Biochemist: How does this 65-residue minibinder sit on its target, an Fe/B12 periplasmic-binding domain-containing protein from the Terrabacteria group?

Target: MTDDIESMYVGIEYLGVGLDSFNPLSQQKRLKFKDLAGLSFIVVQDIGPWRQVVEDNIPDASFLYQENLSAMSKISEYSNFPFFFSNLSQEAPTTINRFGKGNRNALQIDDPQNKMVFYGTYLKRERPVVQPILKEIVKDWPK

Starting design: MRKFTLSPETIEEIDLEDGEVVILGFRNVTIEVGPDDVVIAISPDPDVTDPDDAYQVIIVRRKRR

Structure prediction before any mutation:
């Protein structure tokens, strides 16, 4: 039954962008999605709900969707296309760490649309099993 | 203290005490959900319970199956 579900706040995801260090935008202190207008991005095909956000908020942008992170890693090594990262993807054990150490600067996007609140949703009867797990996720959620 | 890492690209299994397993997965990775599994959907919509609509899915499964 729908009355038998429960949810708990777990954290917020934010996007950043890796920009070519020769791009003048890479020196911006308050970067907004609209500042990225007209750029072409490499993007892994499955960025979930962020796909709509970037498509809607970056005017005249082109998105070169890559099938997986391995493909994205290869093209990022041989090109200067910007690509997106998040507080979650930077903390993953398999995350490609090209930002700040290669040919791109890592920039945070200061825009109201650059916040995505996440919830854990579960059956209420399962709360005793679920709550300890979700509390650890909240505690360890990358900032 | 256990650590849970959210990753868009990996499935992680974490053994819990006494035969429980936590399976962490994300969208576009097919995870079979059994009838005794406990499911947590992680997504921007607090009403989403369908694993196919979630950003990430956490499954607690007991090994005695």
């Amino acid at each position: 039954m729908t009355d038998d579900i429960e949810s708990m706040y777990v954290g917020i995801e934010y996007l950043g962008v890796g920009l070519d260090s020769f791009n003048p935008l890479s020196q911006q202190k308050r970067l907004k999605f609209k500042d990225l207008a007209g750029l072409s991005f490499i993007v892994v095909q499955d960025i979930g709900p962020w796909r709509q956000v970037v498509e809607d908020n970056i005017p005249d942008a082109s998105f070169l969707y890559q099938e997986n992170l391995s493909a994205m890693s290869k093209i990022s090594e041989y090109s200067n296309f910007p690509f997106f990262f998040s507080n979650l993807s930077q903390e993953a054990p398999t995350t490609i760490n090209r930002f700040g150490k290669g040919n791109r600067n890592a920039l945070q996007i200061d825009d109201p649309q650059n916040k995505m609140v996440f919830y854990g949703t579960y059956l209420k009867r399962e709360r005793p099993v679920v709550q300890p797990i979700l509390k650890e996720i909240v505690k360890d959620w990358p900032k | 203290m256990r650590k849970f890492t959210l990753s868009p690209e990996t499935i992680e299994e974490i053994d819990l005490e006494d035969g429980e397993v936590v399976i962490l997965g994300f969208r576009n990775v097919t995870i079979e959900v059994g009838p005794d599994d406990v499911v947590i959907a992680i997504s921007p919509d607090p009403d989403v319970t369908d694993p196919d609509d979630a950003y990430q899915v956490i499954i607690v499964r007991r090994k005695r199956r």

Structural biologist: All structures and binding outcomes here are computed, not measured. The binder's third strand pairs with a target strand, A41 and S43 making backbone hydrogen bonds to target T121 and Y119. Binder I40, I42 and P44 rest on a largely hydrophobic surface, while F4 and L6 reach the target's C-terminal helix and nearby W141. Each trial mutates the binder and is compared with the parent sequence, the best design so far.

Biochemist: Is I23T/N28D/I59V a gain, a loss or neutral for binding?

Structural biologist: A large predicted loss, with no reliable placement on the target. Loop residue N28 only grazes target D46 in the parent, and strand residues I23 and I59 make no consistent contact. Charge repulsion or a destabilized fold could be responsible, but the mutations cannot be separated.

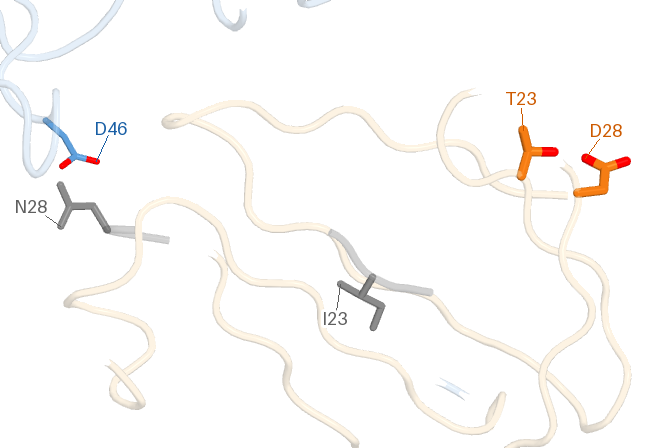
N28D and I23T with target D46, the variant overlaid on the parent's pose, with old side chains gray, new ones orange and target residues blue. Each close-up shows one of several predicted models, with close polar atoms joined by dashes; the discussion ignores those that don't recur across predictions.

Biochemist: Does V38F strengthen or weaken the complex?

Structural biologist: It weakens it, in the prediction. This third-strand position still meets target E126 and V129, but binder F4 loses target I133, and binder V60 shifts from V129 to I133. The bulky ring may disturb the fit along that helix.

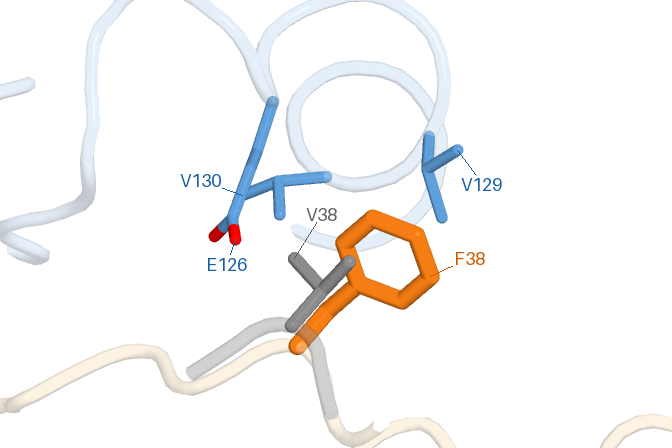
V38F with target E126, V129 and V130.

Biochemist: Is V60I likely to gain or lose affinity?

Structural biologist: Likely neither; predicted affinity holds. The larger fourth-strand side chain keeps target V129 and adds I133, to no clear benefit, so the parent sequence stays.

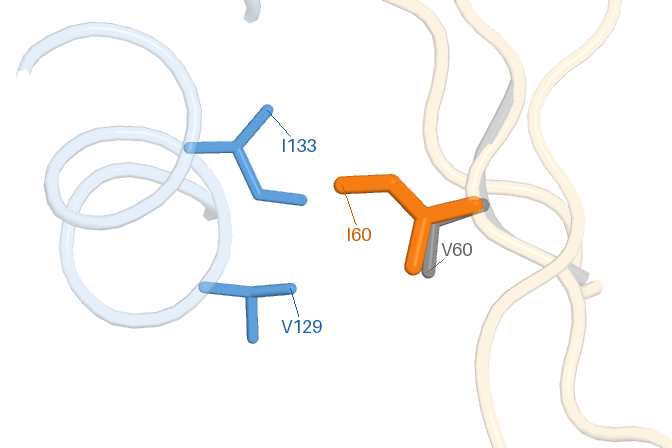
V60I with target V129 and I133.

Biochemist: Give me a call on L6F/E9D/Q56I: keep, cut or indifferent?

Structural biologist: Keep; predicted binding improves, and this becomes the parent sequence. In the N-terminal loop, L6 meets only target W141, whereas F6 also reaches L88, I137, D140 and P142. Binder D9 retains target L69 and adds T94. On the fourth strand, I56 settles against target W141, where glutamine has no stable contact. A fuller hydrophobic cluster plausibly helps, though no single mutation can take the credit.

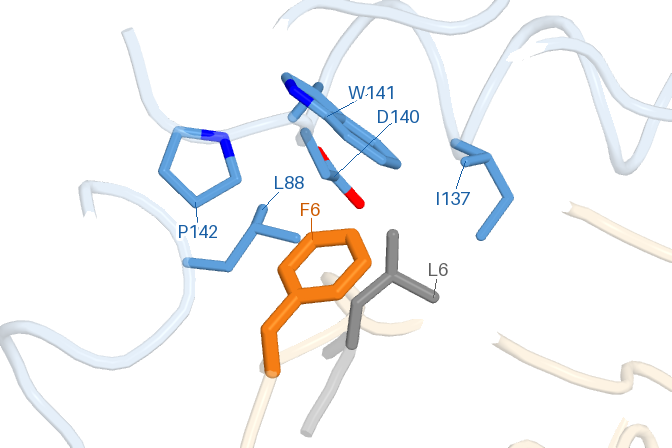
L6F with target L88, I137, D140, W141 and P142.

Biochemist: With F4I, is binding increased, decreased or unchanged?

Structural biologist: Decreased, as modelled. Loop residue F4 lies against target E136, I137 and D140, with a backbone hydrogen bond to D140. Isoleucine holds none of these, and binder M1 and K3 lose their helix contacts too. The ring seems to anchor the binder's N-terminus.

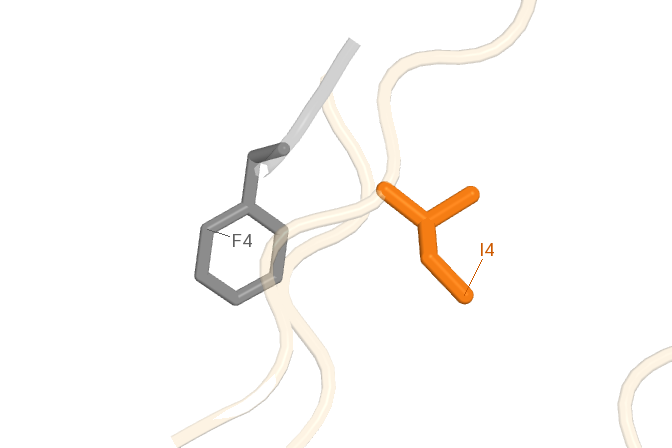
F4I, with the parent overlaid on the new pose.

Biochemist: Is K3V/S7V/D45E an upgrade or a downgrade?

Structural biologist: A steep predicted downgrade. All three sit in loops. V3 loses the lysine's contact with target D140, while positions 7 and 45 still only skim the surface. Binder F4 also leaves target E136 and I137, so a loosened N-terminus may outweigh the new contacts binder D47 makes with target I5 and S7.

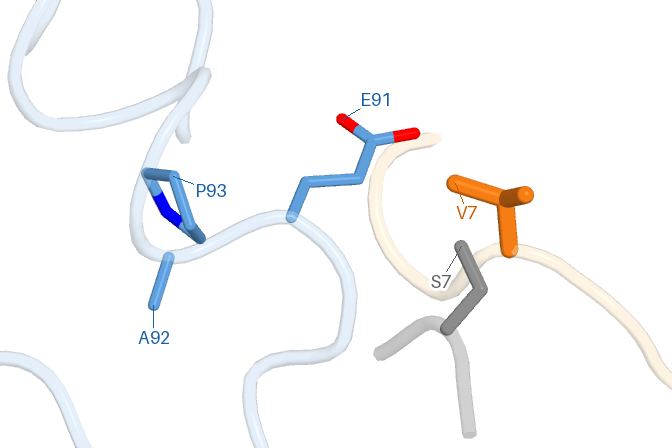
S7V with target E91, A92 and P93.

Biochemist: How would you label P8L/I40H/V60M: gain, loss or neutral?

Structural biologist: A large computed loss. I40 fits against target G120, V130 and L134, but histidine retains only V130. L8 keeps target S89 and loses A92, while M60 keeps valine's partners. A polar ring in a hydrophobic patch is a plausible cause, though it is not isolated here.

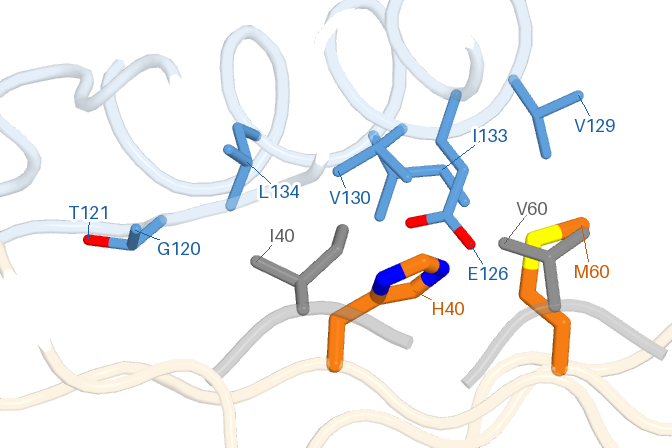
I40H and V60M with target G120, V129, V130, I133 and L134.

Biochemist: Is the complex stronger or weaker with F26P?

Structural biologist: Weaker, by prediction. F26, on the second strand, touches target L88; proline does not, and binder I56 loses target W141 as well. Proline lacks a backbone NH, so it may distort the strand besides removing the aromatic surface.

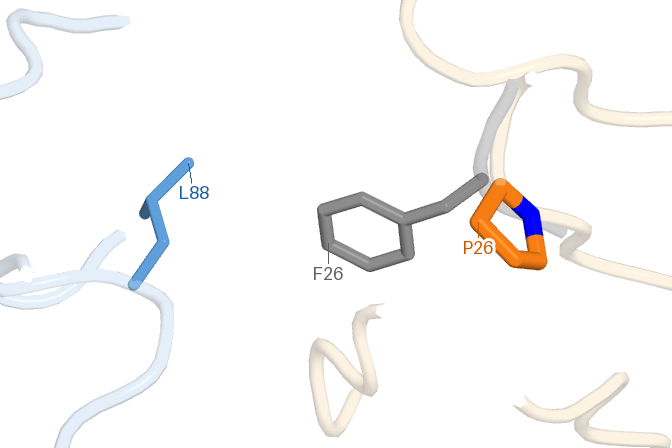
F26P with target L88.

Biochemist: Would you expect E20L to gain or lose affinity?

Structural biologist: It is expected to gain, and joins the parent sequence. Neither side chain at this second-strand position makes a lasting target contact, so the contacts do not explain the improvement.

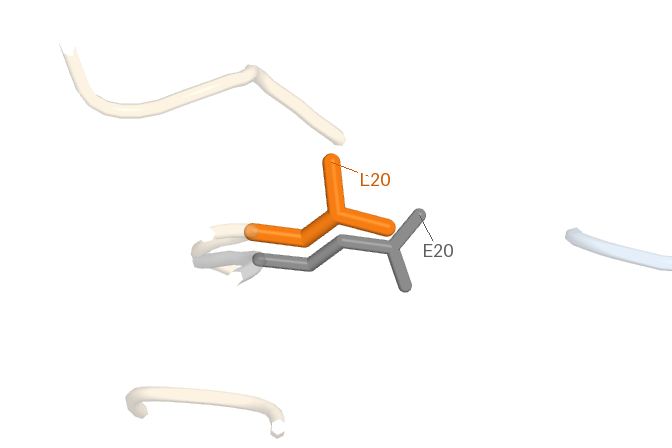
E20L, with no target residue close enough to draw.

Biochemist: Keep, cut or indifferent for F4H?

Structural biologist: Cut; modelled binding worsens. Histidine merely brushes target I137 and D140, and the backbone hydrogen bond disappears. Binder K3 and F6 also lose target D140. Together with F4I, this suggests the site needs a large nonpolar ring, with neither hydrophobicity nor aromaticity sufficient alone.

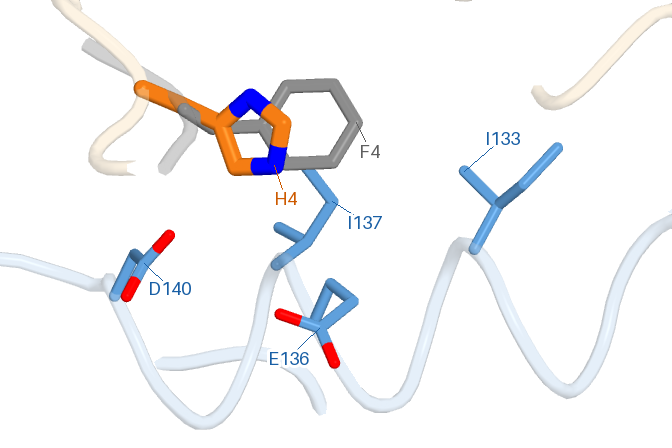
F4H with target I133, E136, I137 and D140.

Biochemist: Classify binding with V39L: increased, decreased or unchanged?

Structural biologist: Essentially unchanged in the prediction, so it is not carried forward. Although on the pairing strand, both side chains only graze target T121 and Y122, which may explain the tolerance.

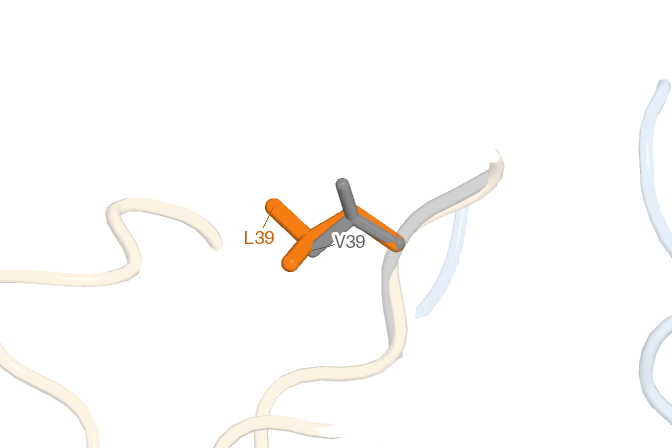
V39L, with no target residue close enough to draw.

Biochemist: For binding, is I42L/S43F/D45Q an upgrade or a downgrade?

Structural biologist: A major downgrade, as computed. On the third strand, L42 trades target F118 for V10, G120 and W141. F43 preserves the backbone bond to target Y119, and Q45 remains peripheral. Losing F118 or accommodating the new ring could be costly; reaching more residues need not mean fitting better.

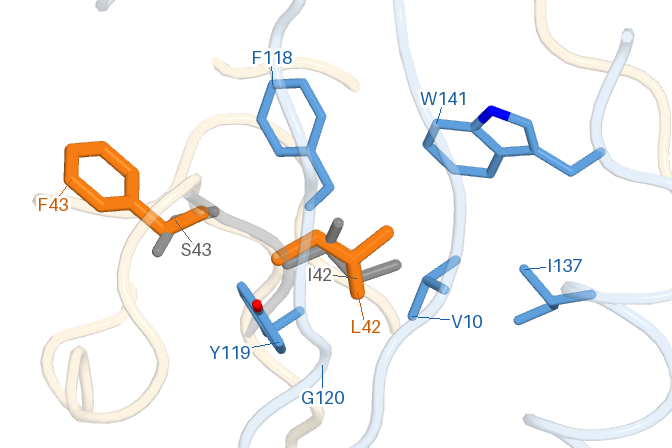
I42L and S43F with target V10, F118, Y119, G120 and W141.

Biochemist: Gain, loss or neutral for P8A/I42K/P46K?

Structural biologist: A large predicted loss, with no trustworthy bound arrangement. In the parent, P8, I42 and P46 rest on target S89, F118 and Y119, respectively. Burying lysine's charge may be expensive, and replacing prolines may loosen the loops, but their shares are unknown.

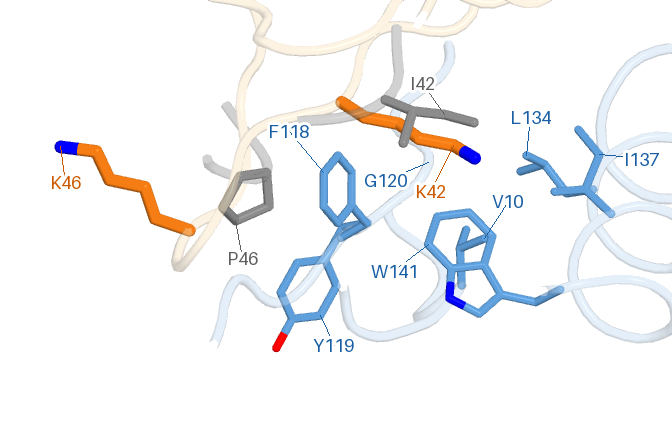
I42K and P46K with target residues including F118, Y119 and W141.

Biochemist: Does I56K strengthen or weaken the complex?

Structural biologist: It weakens the modelled complex greatly. Lysine gives up target W141 and scarcely reaches L88, while binder F6 loses target L88 and D140. This single mutation suggests that a nonpolar residue at 56 supports the surrounding cluster.

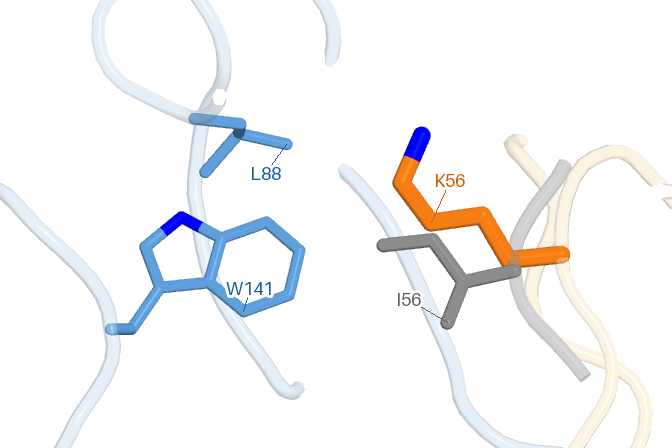
I56K with target L88 and W141.

Biochemist: Assess P8D/A41Q/I56E: is affinity likely to rise or fall?

Structural biologist: It is predicted to fall sharply. D8 moves from target S89 to L69, Q41 keeps the backbone bond to target T121, and E56 loses target W141. Binder F4 and F6 both let go of target D140. That fits charge being unwelcome at 56, although the other mutations may contribute.

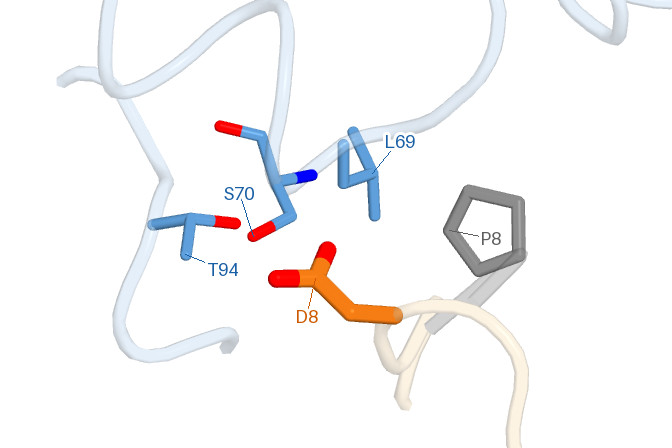
P8D with target L69, S70 and T94, the parent overlaid on the new pose.

Biochemist: What is your call on D9L/P44W/T49M?

Structural biologist: Cut; predicted binding is far worse. Among these loop mutations, L9 loses aspartate's hydrogen bonds to target T94, which a hydrocarbon side chain cannot make. W44 adds bulk against the same target P49, M116 and F118, and M49 leaves target I5 for T121 and Y122. Any of these could matter.

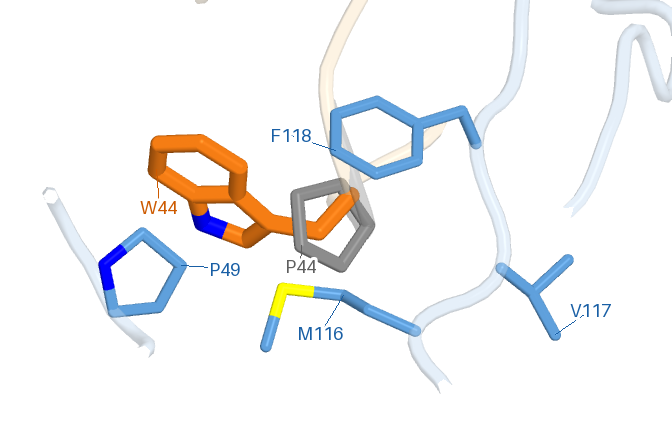
P44W with target P49, M116, V117 and F118.

Biochemist: Does N28G/A41F/Y55D leave binding increased, decreased or unchanged?

Structural biologist: Decreased, by prediction. G28 stays marginal, and F41 keeps its backbone bond to target T121, though binder I40 loses target G120. On the fourth strand, D55 retains target P49 and F118 but loses tyrosine's hydrogen bond to target E13. These contacts alone do not single out a cause.

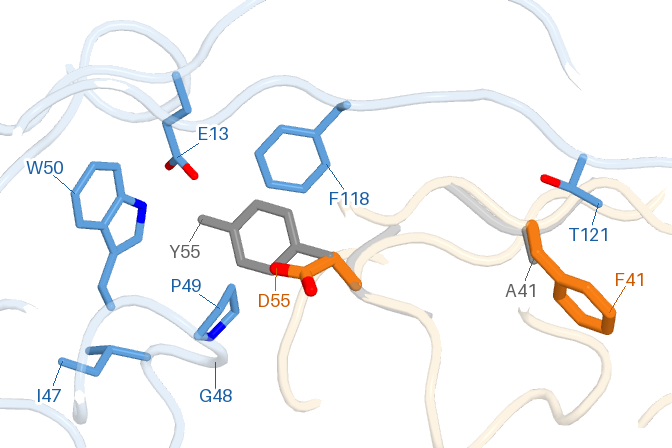
Y55D and A41F with target E13, P49, F118 and T121.

Biochemist: And Y55D alone, upgrade or downgrade?

Structural biologist: Neither; a predicted sideways move, and the parent sequence stays. The bond to target E13 goes again, but binder R27 switches its salt bridge from target D46 to E13, perhaps compensating. The previous loss therefore probably involves N28G, A41F or the combination.

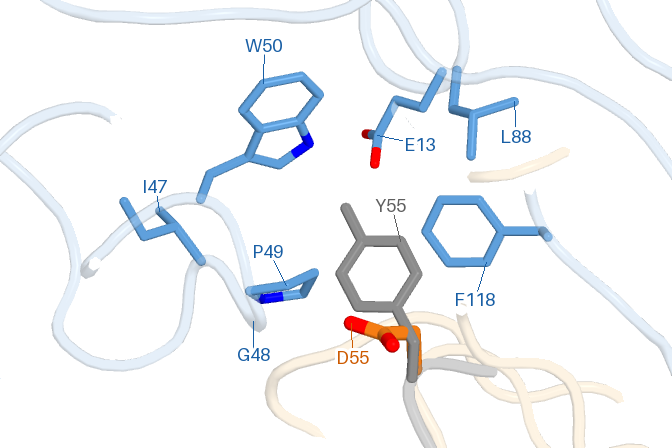
Y55D with target E13, I47, P49 and F118.

Biochemist: Would you label S43D a gain, a loss or neutral?

Structural biologist: Neutral, as computed, and not adopted. This position bonds to target Y119 through its backbone, which aspartate can do just as serine does.

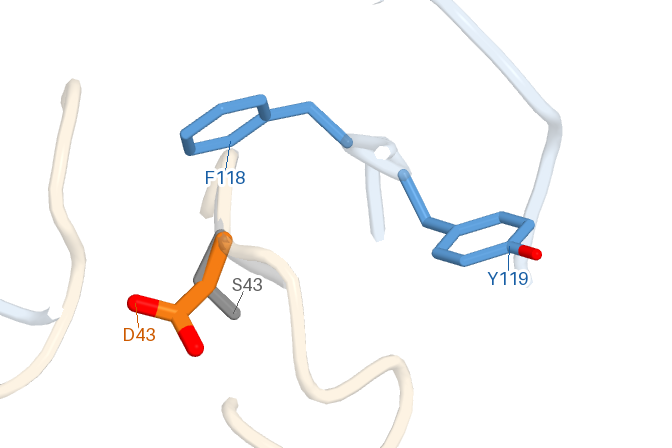
S43D with target F118 and Y119.

Biochemist: Which design is best overall?

Structural biologist: The one carrying L6F/E9D/E20L/Q56I, predicted to bind far better than the start, with a confidently modelled interface.

Final design: MRKFTFSPDTIEEIDLEDGLVVILGFRNVTIEVGPDDVVIAISPDPDVTDPDDAYIVIIVRRKRR

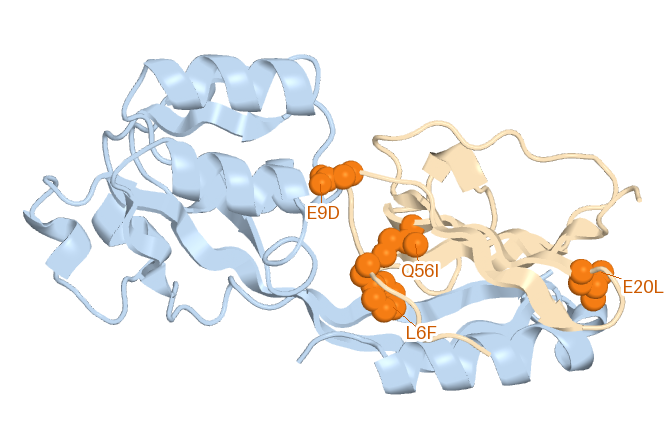
The final complex, target pale blue and binder pale orange, with side chains that differ from the start as orange spheres.

Biochemist: What does this target want from a binder?

Structural biologist: The predictions favor a paired strand supported by hydrophobic packing. Binder positions 41 and 43 supply backbone bonds to target T121 and Y119, while nonpolar I40, I42 and P44 cover the surface around target V130, L134 and F118. They also favor phenylalanines at binder 4, 6 and 26 and isoleucine at 56, gathered around target L88, I137 and W141. Binder D9 offers hydrogen bonds to target T94, though its contribution is not isolated, and L20 is favored without an evident contact.

Binder 39 and 60 tolerate slightly larger aliphatic side chains, and 43 and 55 each accept aspartate. The predictions argue against replacing F4 with isoleucine or histidine, and against proline at 26, a bulky ring at 38 or charge at 56. Less certainly, since those mutations come in groups, they disfavor polar or charged side chains at 40 and 42.